Biochemist: A lone tryptophan sits in the site this antibody Fv is modelled against, on a galectin from Xenopus.

The target sequence is: MSSAKNENVIFDLDSGFIPHSLVTVTGQVKPKASSFAVNFIRDDDIFFHFNPRYYEDVIVLNTRENTIWNTEERIKGNPIKQGSKFKLEFQCEENFFKVFLNGTFLVEFKARMHPISAITAIKVVSDTIVDDISVTAM

The starting heavy and light chains are: VH: EVQLVESGAEVKKPGSSVKVSCKASGYDFTRGQLHWVRQAPGQGLEWMGGIIIDIGDTYYAQKFQGRVTITADESTSTAYMELSSLRSEDTAVYYCARSGYKNGTYIDVWGQGTTVTVSS VL: QSALTQPASVSGSLGQSVTISCTGTSSDVKNLDYVSWYQQHPGKAPNLMIYETTRASGVSNRFSGSKSGNTASLTISGLQAEDEADYYCSSLGGNSARVFGGGTKLTVL

How does the Fv meet that tryptophan?

Structural biologist: Heavy D57 and heavy Y59 lie against it, at target W69. Heavy D54 reaches target S35 and S126, while light S96 hydrogen-bonds to target R53, E72 and R74. All structures and binding changes here are computed, not measured. Numbering runs sequentially along each chain, and residues without a heavy or light label are the target's.

Biochemist: Does the first trial, heavy Q33H, make the Fv less effective at binding?

Structural biologist: Yes, far less effective, by prediction. The CDR-H1 glutamine hydrogen-bonds to Y55 and E56 and rests against Y55. Histidine gives no reliable pose, so its contacts can't be read.

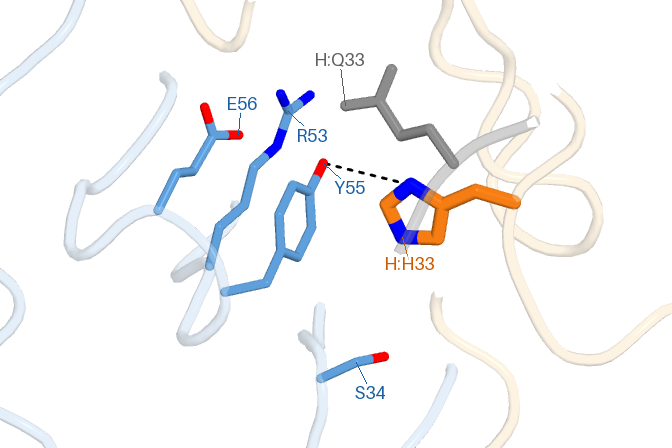
Heavy Q33H, with the old side chain gray, the new one orange, and target S34, R53, Y55 and E56 blue. Throughout, dashed lines are the polar contacts of just the one model drawn; the description keeps to bonds found in a majority of the models.

Biochemist: What happens to binding with heavy Q33M instead?

Structural biologist: It is predicted to improve, making this the best design so far. Methionine gives up the glutamine's bonds and finds no lasting contact, while heavy D54 now bonds to S126 through its backbone instead of its side chain. Those contacts don't explain the gain.

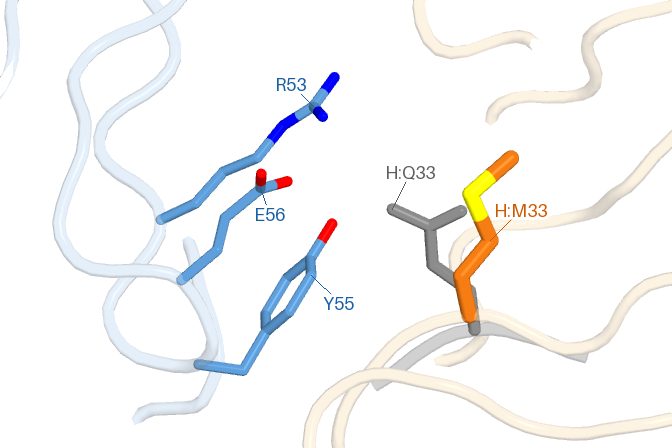
Heavy Q33M with target R53, Y55 and E56.

Biochemist: Give me a call on adding heavy I52L: keep, cut, or indifferent?

Structural biologist: Cut; predicted binding worsens. The CDR-H2 isoleucine leans on Y55, whereas leucine leans on R53. Moving the side chain's branch may cost useful contact with the aromatic ring.

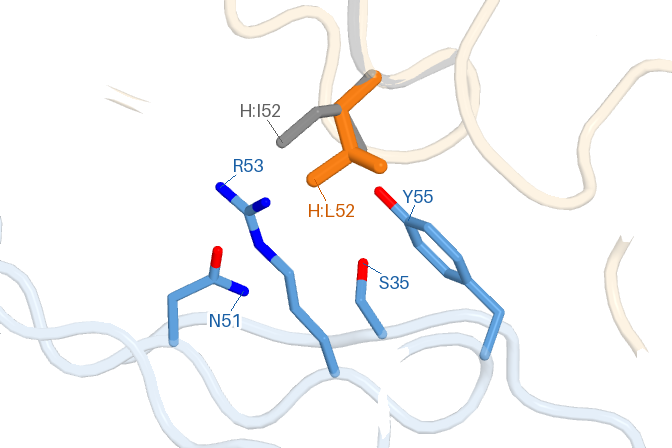
Heavy I52L with target S35, N51, R53 and Y55.

Biochemist: Is heavy D57W with light Y34F an upgrade?

Structural biologist: No, a large predicted downgrade. Heavy D57 sits against W69, and light Y34, in CDR-L1, grazes V58 and K76. The variant can't be placed with confidence. A bulky indole might crowd W69, but this trial doesn't separate the mutations.

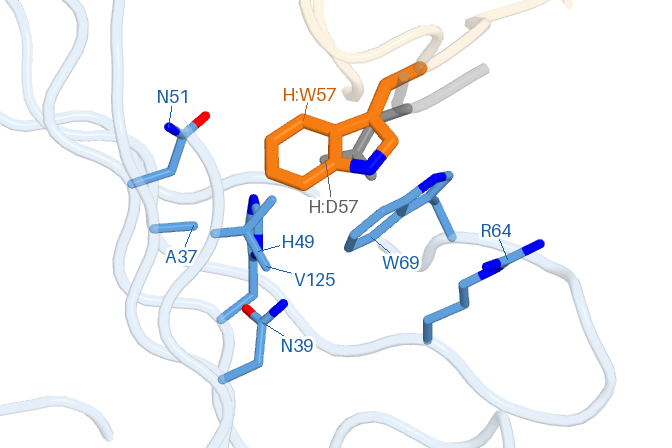
Heavy D57W with target residues including H49, R64 and W69.

Biochemist: Is heavy T105N favourable or unfavourable for binding?

Structural biologist: Strongly unfavourable, as modelled. The CDR-H3 threonine nestles against E56, but asparagine only brushes E56 and R74. Heavy I52 also leaves Y55, though light N95 gains a hydrogen bond to N62. I infer that the lost packing outweighs the new bond.

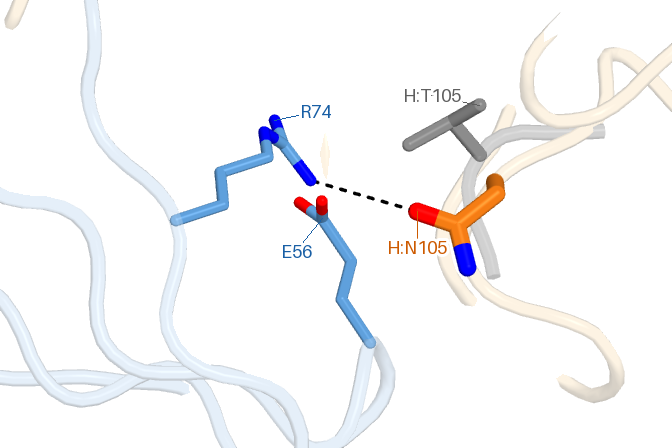
Heavy T105N with target E56 and R74.

Biochemist: Do heavy G100S and light S96Y together render the Fv less effective?

Structural biologist: Yes, predicted binding is much poorer, with no dependable pose. Heavy G100, in CDR-H3, only skims Y55. Light S96, in CDR-L3, hydrogen-bonds to R53 and E72 and also holds E72 through its backbone. Both mutations add bulk, so either could be responsible.

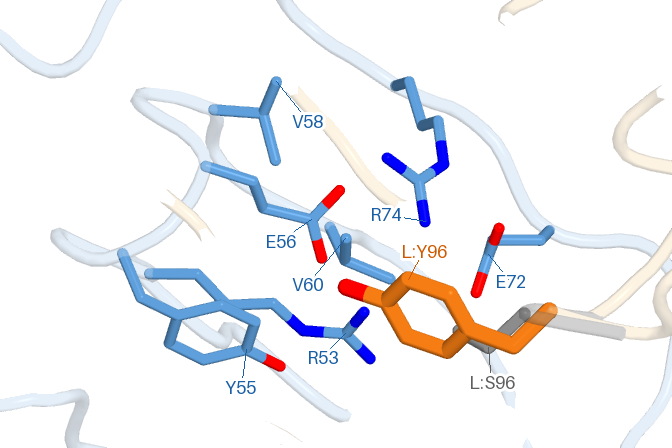
Light S96Y, with the variant laid onto the earlier pose beside target R53, E72 and R74.

Biochemist: What happens with light S96Y alone?

Structural biologist: Binding is expected to deteriorate sharply, again without a trustworthy pose, so this mutation suffices for the damage. Serine's small hydroxyl fits between charged R53 and E72. Tyrosine carries its hydroxyl beyond a ring, probably too far out for those bonds.

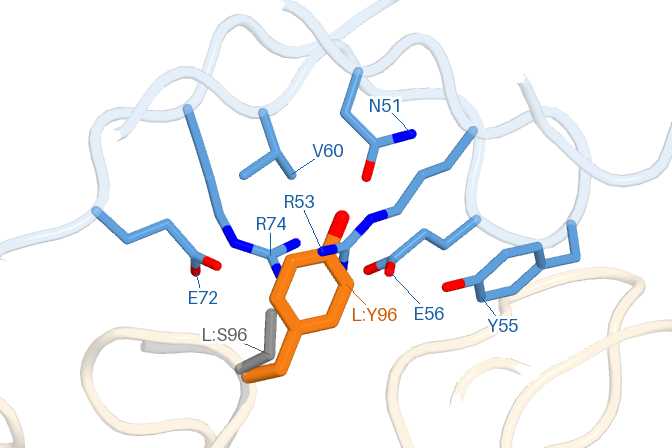
Light S96Y, with the variant laid onto the earlier pose beside target N51, R53, E72 and R74.

Biochemist: Keep, cut, or indifferent on heavy R31G with light D33E?

Structural biologist: Keep; computed binding improves, and both join heavy Q33M in the best design so far. The CDR-H1 arginine lies against Y55, whereas glycine just grazes S34. In CDR-L1, aspartate has no stable contact, while the longer glutamate faintly reaches K76. Charge attraction there might help, as might shedding a flexible arginine, but neither mutation can be credited alone.

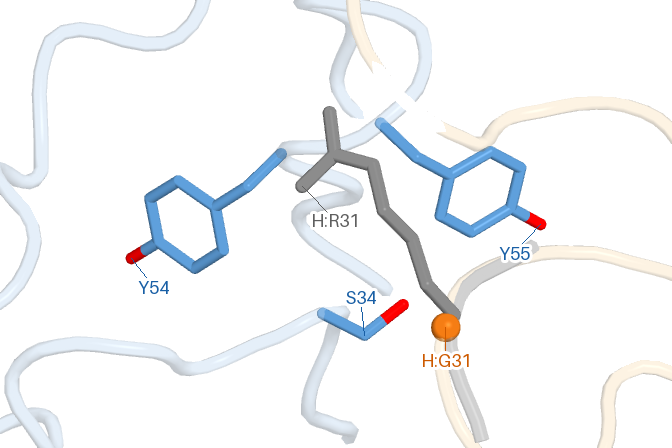
Heavy R31G with target S34, Y54 and Y55.

Biochemist: Is heavy T30S an upgrade on that?

Structural biologist: No, more of a predicted sidegrade, and it isn't carried forward. Either residue at this CDR-H1 position only skims S34, so threonine's methyl seems dispensable. Heavy D54 gains packing with S34 and S35, and heavy I55 with S35, to no evident benefit.

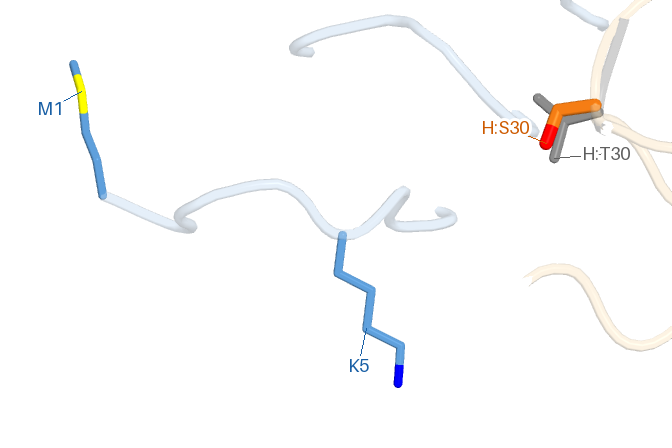
Heavy T30S with target M1 and K5.

Biochemist: State whether heavy G100S by itself is favourable or unfavourable.

Structural biologist: Unfavourable, in the prediction. Serine grazes Y55 as glycine does, but contacts slip elsewhere. Heavy D54 stops packing against D127, light N95 loses its hydrogen bond to the N70 backbone, and light S96 loses its bond to R74. Glycine may permit a CDR-H3 shape that seats the whole Fv better.

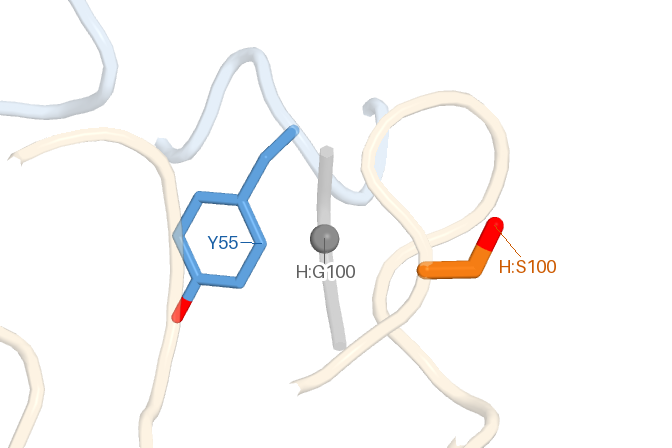
Heavy G100S with target Y55.

Biochemist: Does heavy D28W make the binder less effective?

Structural biologist: Yes, less effective as modelled. The CDR-H1 aspartate has no persistent target contact. Tryptophan lies against K32, and light N95 gains packing with W69 and a hydrogen bond to its backbone. These added contacts leave the decline unexplained.

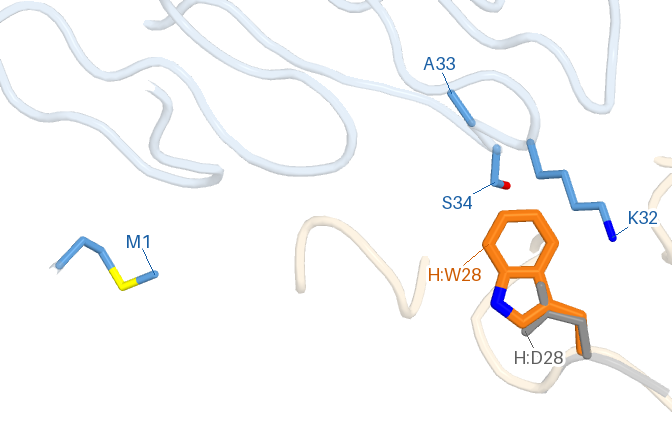
Heavy D28W with target M1, K32, A33 and S34.

Biochemist: What happens when the Fv carries heavy G32R and heavy G100R?

Structural biologist: Predicted binding deteriorates greatly. The backbone of heavy G32 hydrogen-bonds to S34, and heavy G100 brushes Y55. The arginines form salt bridges with D14 and D132, respectively, in a different pose. Perhaps the original arrangement has no room for one or both.

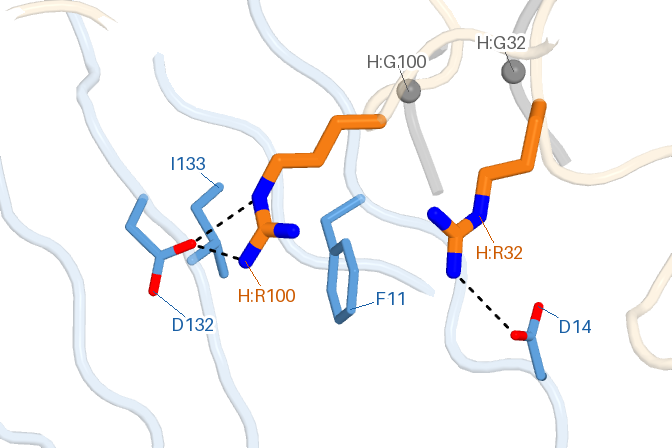
Heavy G32R and heavy G100R, with the old binder laid onto the new pose beside target F11, D14, D132 and I133.

Biochemist: Your call on heavy T58D with heavy G104Y?

Structural biologist: Cut; modelled binding is far worse. In CDR-H2, heavy D58 keeps the backbone bond to W69 and adds a salt bridge to R64. In CDR-H3, heavy G104 bonds backbone to backbone with Y55, while its tyrosine replacement holds no steady contact. S34 also trades its hydrogen bond with heavy G32 for one with heavy D54. The lost backbone bonds may dominate, but neither mutation is isolated.

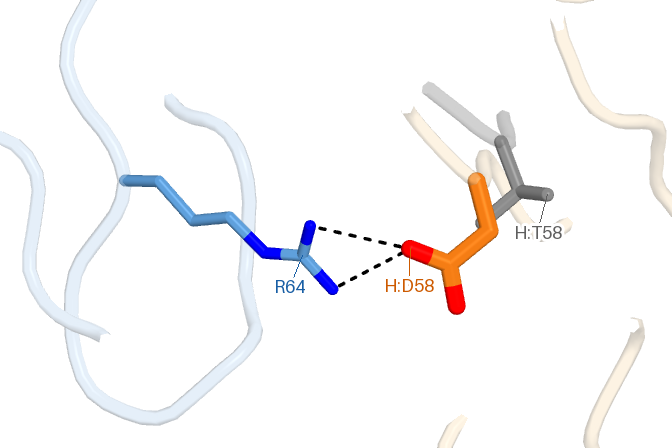
Heavy T58D with target R64.

Biochemist: Is heavy Y59T an upgrade?

Structural biologist: No, a steep predicted downgrade. This CDR-H2 tyrosine rests against W69 and hydrogen-bonds to R53. Threonine yields no convincing pose, plausibly because it has neither the aromatic surface nor the reach.

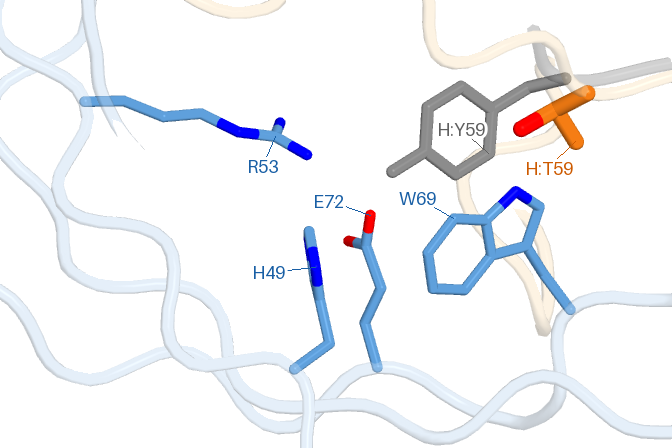
Heavy Y59T with target H49, R53, W69 and E72.

Biochemist: Is heavy I52L favourable or unfavourable with heavy R31G and light D33E in place?

Structural biologist: Neither; it looks neutral in the prediction, so isoleucine stays. This time leucine reaches R53 while keeping the Y55 contact, and heavy D54 gains packing with S34. That fits the idea that leaving Y55 accounts for the earlier penalty.

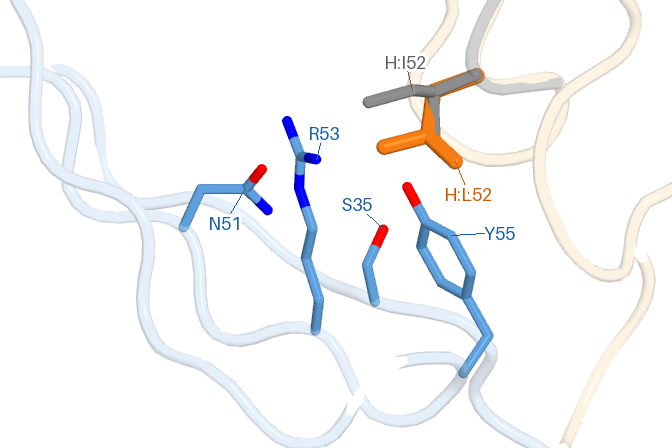
Heavy I52L with target S35, N51, R53 and Y55.

Biochemist: Does heavy D54Y render the Fv less effective?

Structural biologist: Yes, it is expected to be far less effective. The CDR-H2 aspartate hydrogen-bonds to the side chain and backbone of S35, and its own backbone bonds to S126, although it presses against the like-charged D127. Tyrosine produces no reliable pose; its ring is probably too large for this polar niche.

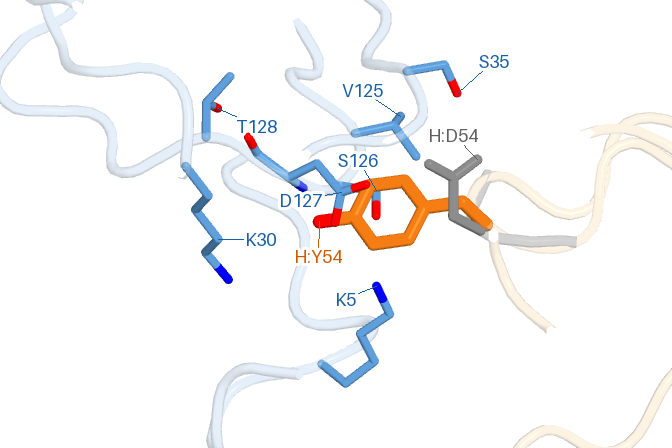
Heavy D54Y, with the variant laid onto the earlier pose beside target S35, S126 and D127.

Biochemist: What happens to binding with heavy D54N?

Structural biologist: It is predicted to improve, and the mutation is kept. Asparagine preserves the S35 bonds and the backbone bond to S126, and adds side-chain hydrogen bonds to S126 and D127. A neutral amide of nearly the same size apparently turns a repelling neighbour into a partner.

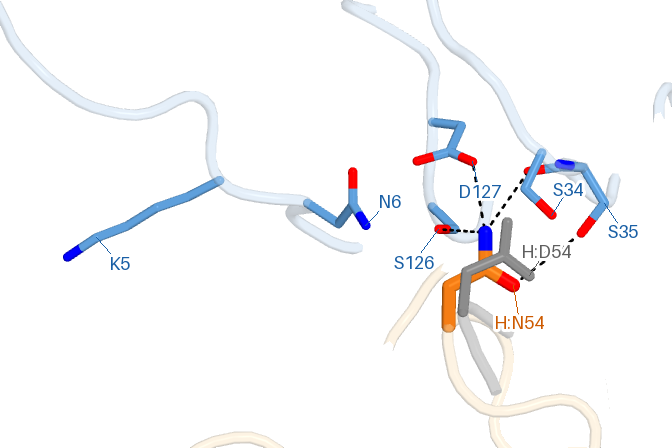
Heavy D54N with target S34, S35, S126 and D127.

Biochemist: Which design is best overall?

Structural biologist: The one with heavy R31G, heavy Q33M, heavy D54N and light D33E. It is predicted to bind far better than the start, with a confidently modelled interface.

Its sequences are: VH: EVQLVESGAEVKKPGSSVKVSCKASGYDFTGGMLHWVRQAPGQGLEWMGGIIINIGDTYYAQKFQGRVTITADESTSTAYMELSSLRSEDTAVYYCARSGYKNGTYIDVWGQGTTVTVSS VL: QSALTQPASVSGSLGQSVTISCTGTSSDVKNLEYVSWYQQHPGKAPNLMIYETTRASGVSNRFSGSKSGNTASLTISGLQAEDEADYYCSSLGGNSARVFGGGTKLTVL

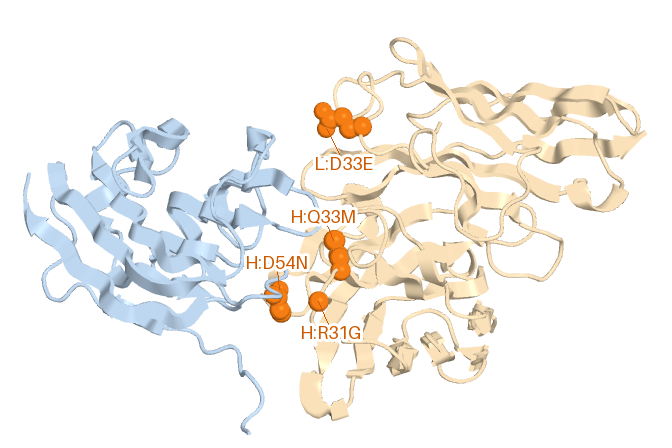
The final complex, with the target pale blue, the binder pale orange, and side chains that differ from the start as orange spheres.

Biochemist: So what does this target want from a binder?

Structural biologist: The predictions favour an interface carried by CDR-H2 and CDR-L3. They favour a compact, neutral hydrogen-bond donor at heavy 54 beside D127, a tyrosine at heavy 59 spanning W69 and R53, and a small hydroxyl at light 96 among R53, E72 and R74.

Around these, heavy D57 and the heavy T58 backbone hold W69, hydrophobic heavy I55 covers F36 and V125, and heavy Q65 meets I68. Light L92 rests against R74, and light N95 bonds to N62 and the backbones of N70 and E72. Threonine is preferred at heavy 105 against E56, as is an aliphatic side chain at heavy 52 that stays on Y55. Methionine at heavy 33 and the pairing of heavy G31 with light E33 are favoured for less clear reasons.

The predictions argue against bulky rings at heavy 54 or light 96, a negative charge beside D127, and shortening heavy Y59. They also discourage enlarging heavy G100, and possibly heavy G32, D57 and G104, which change only in paired mutations. A new salt bridge or extra packing is no guarantee of better predicted binding.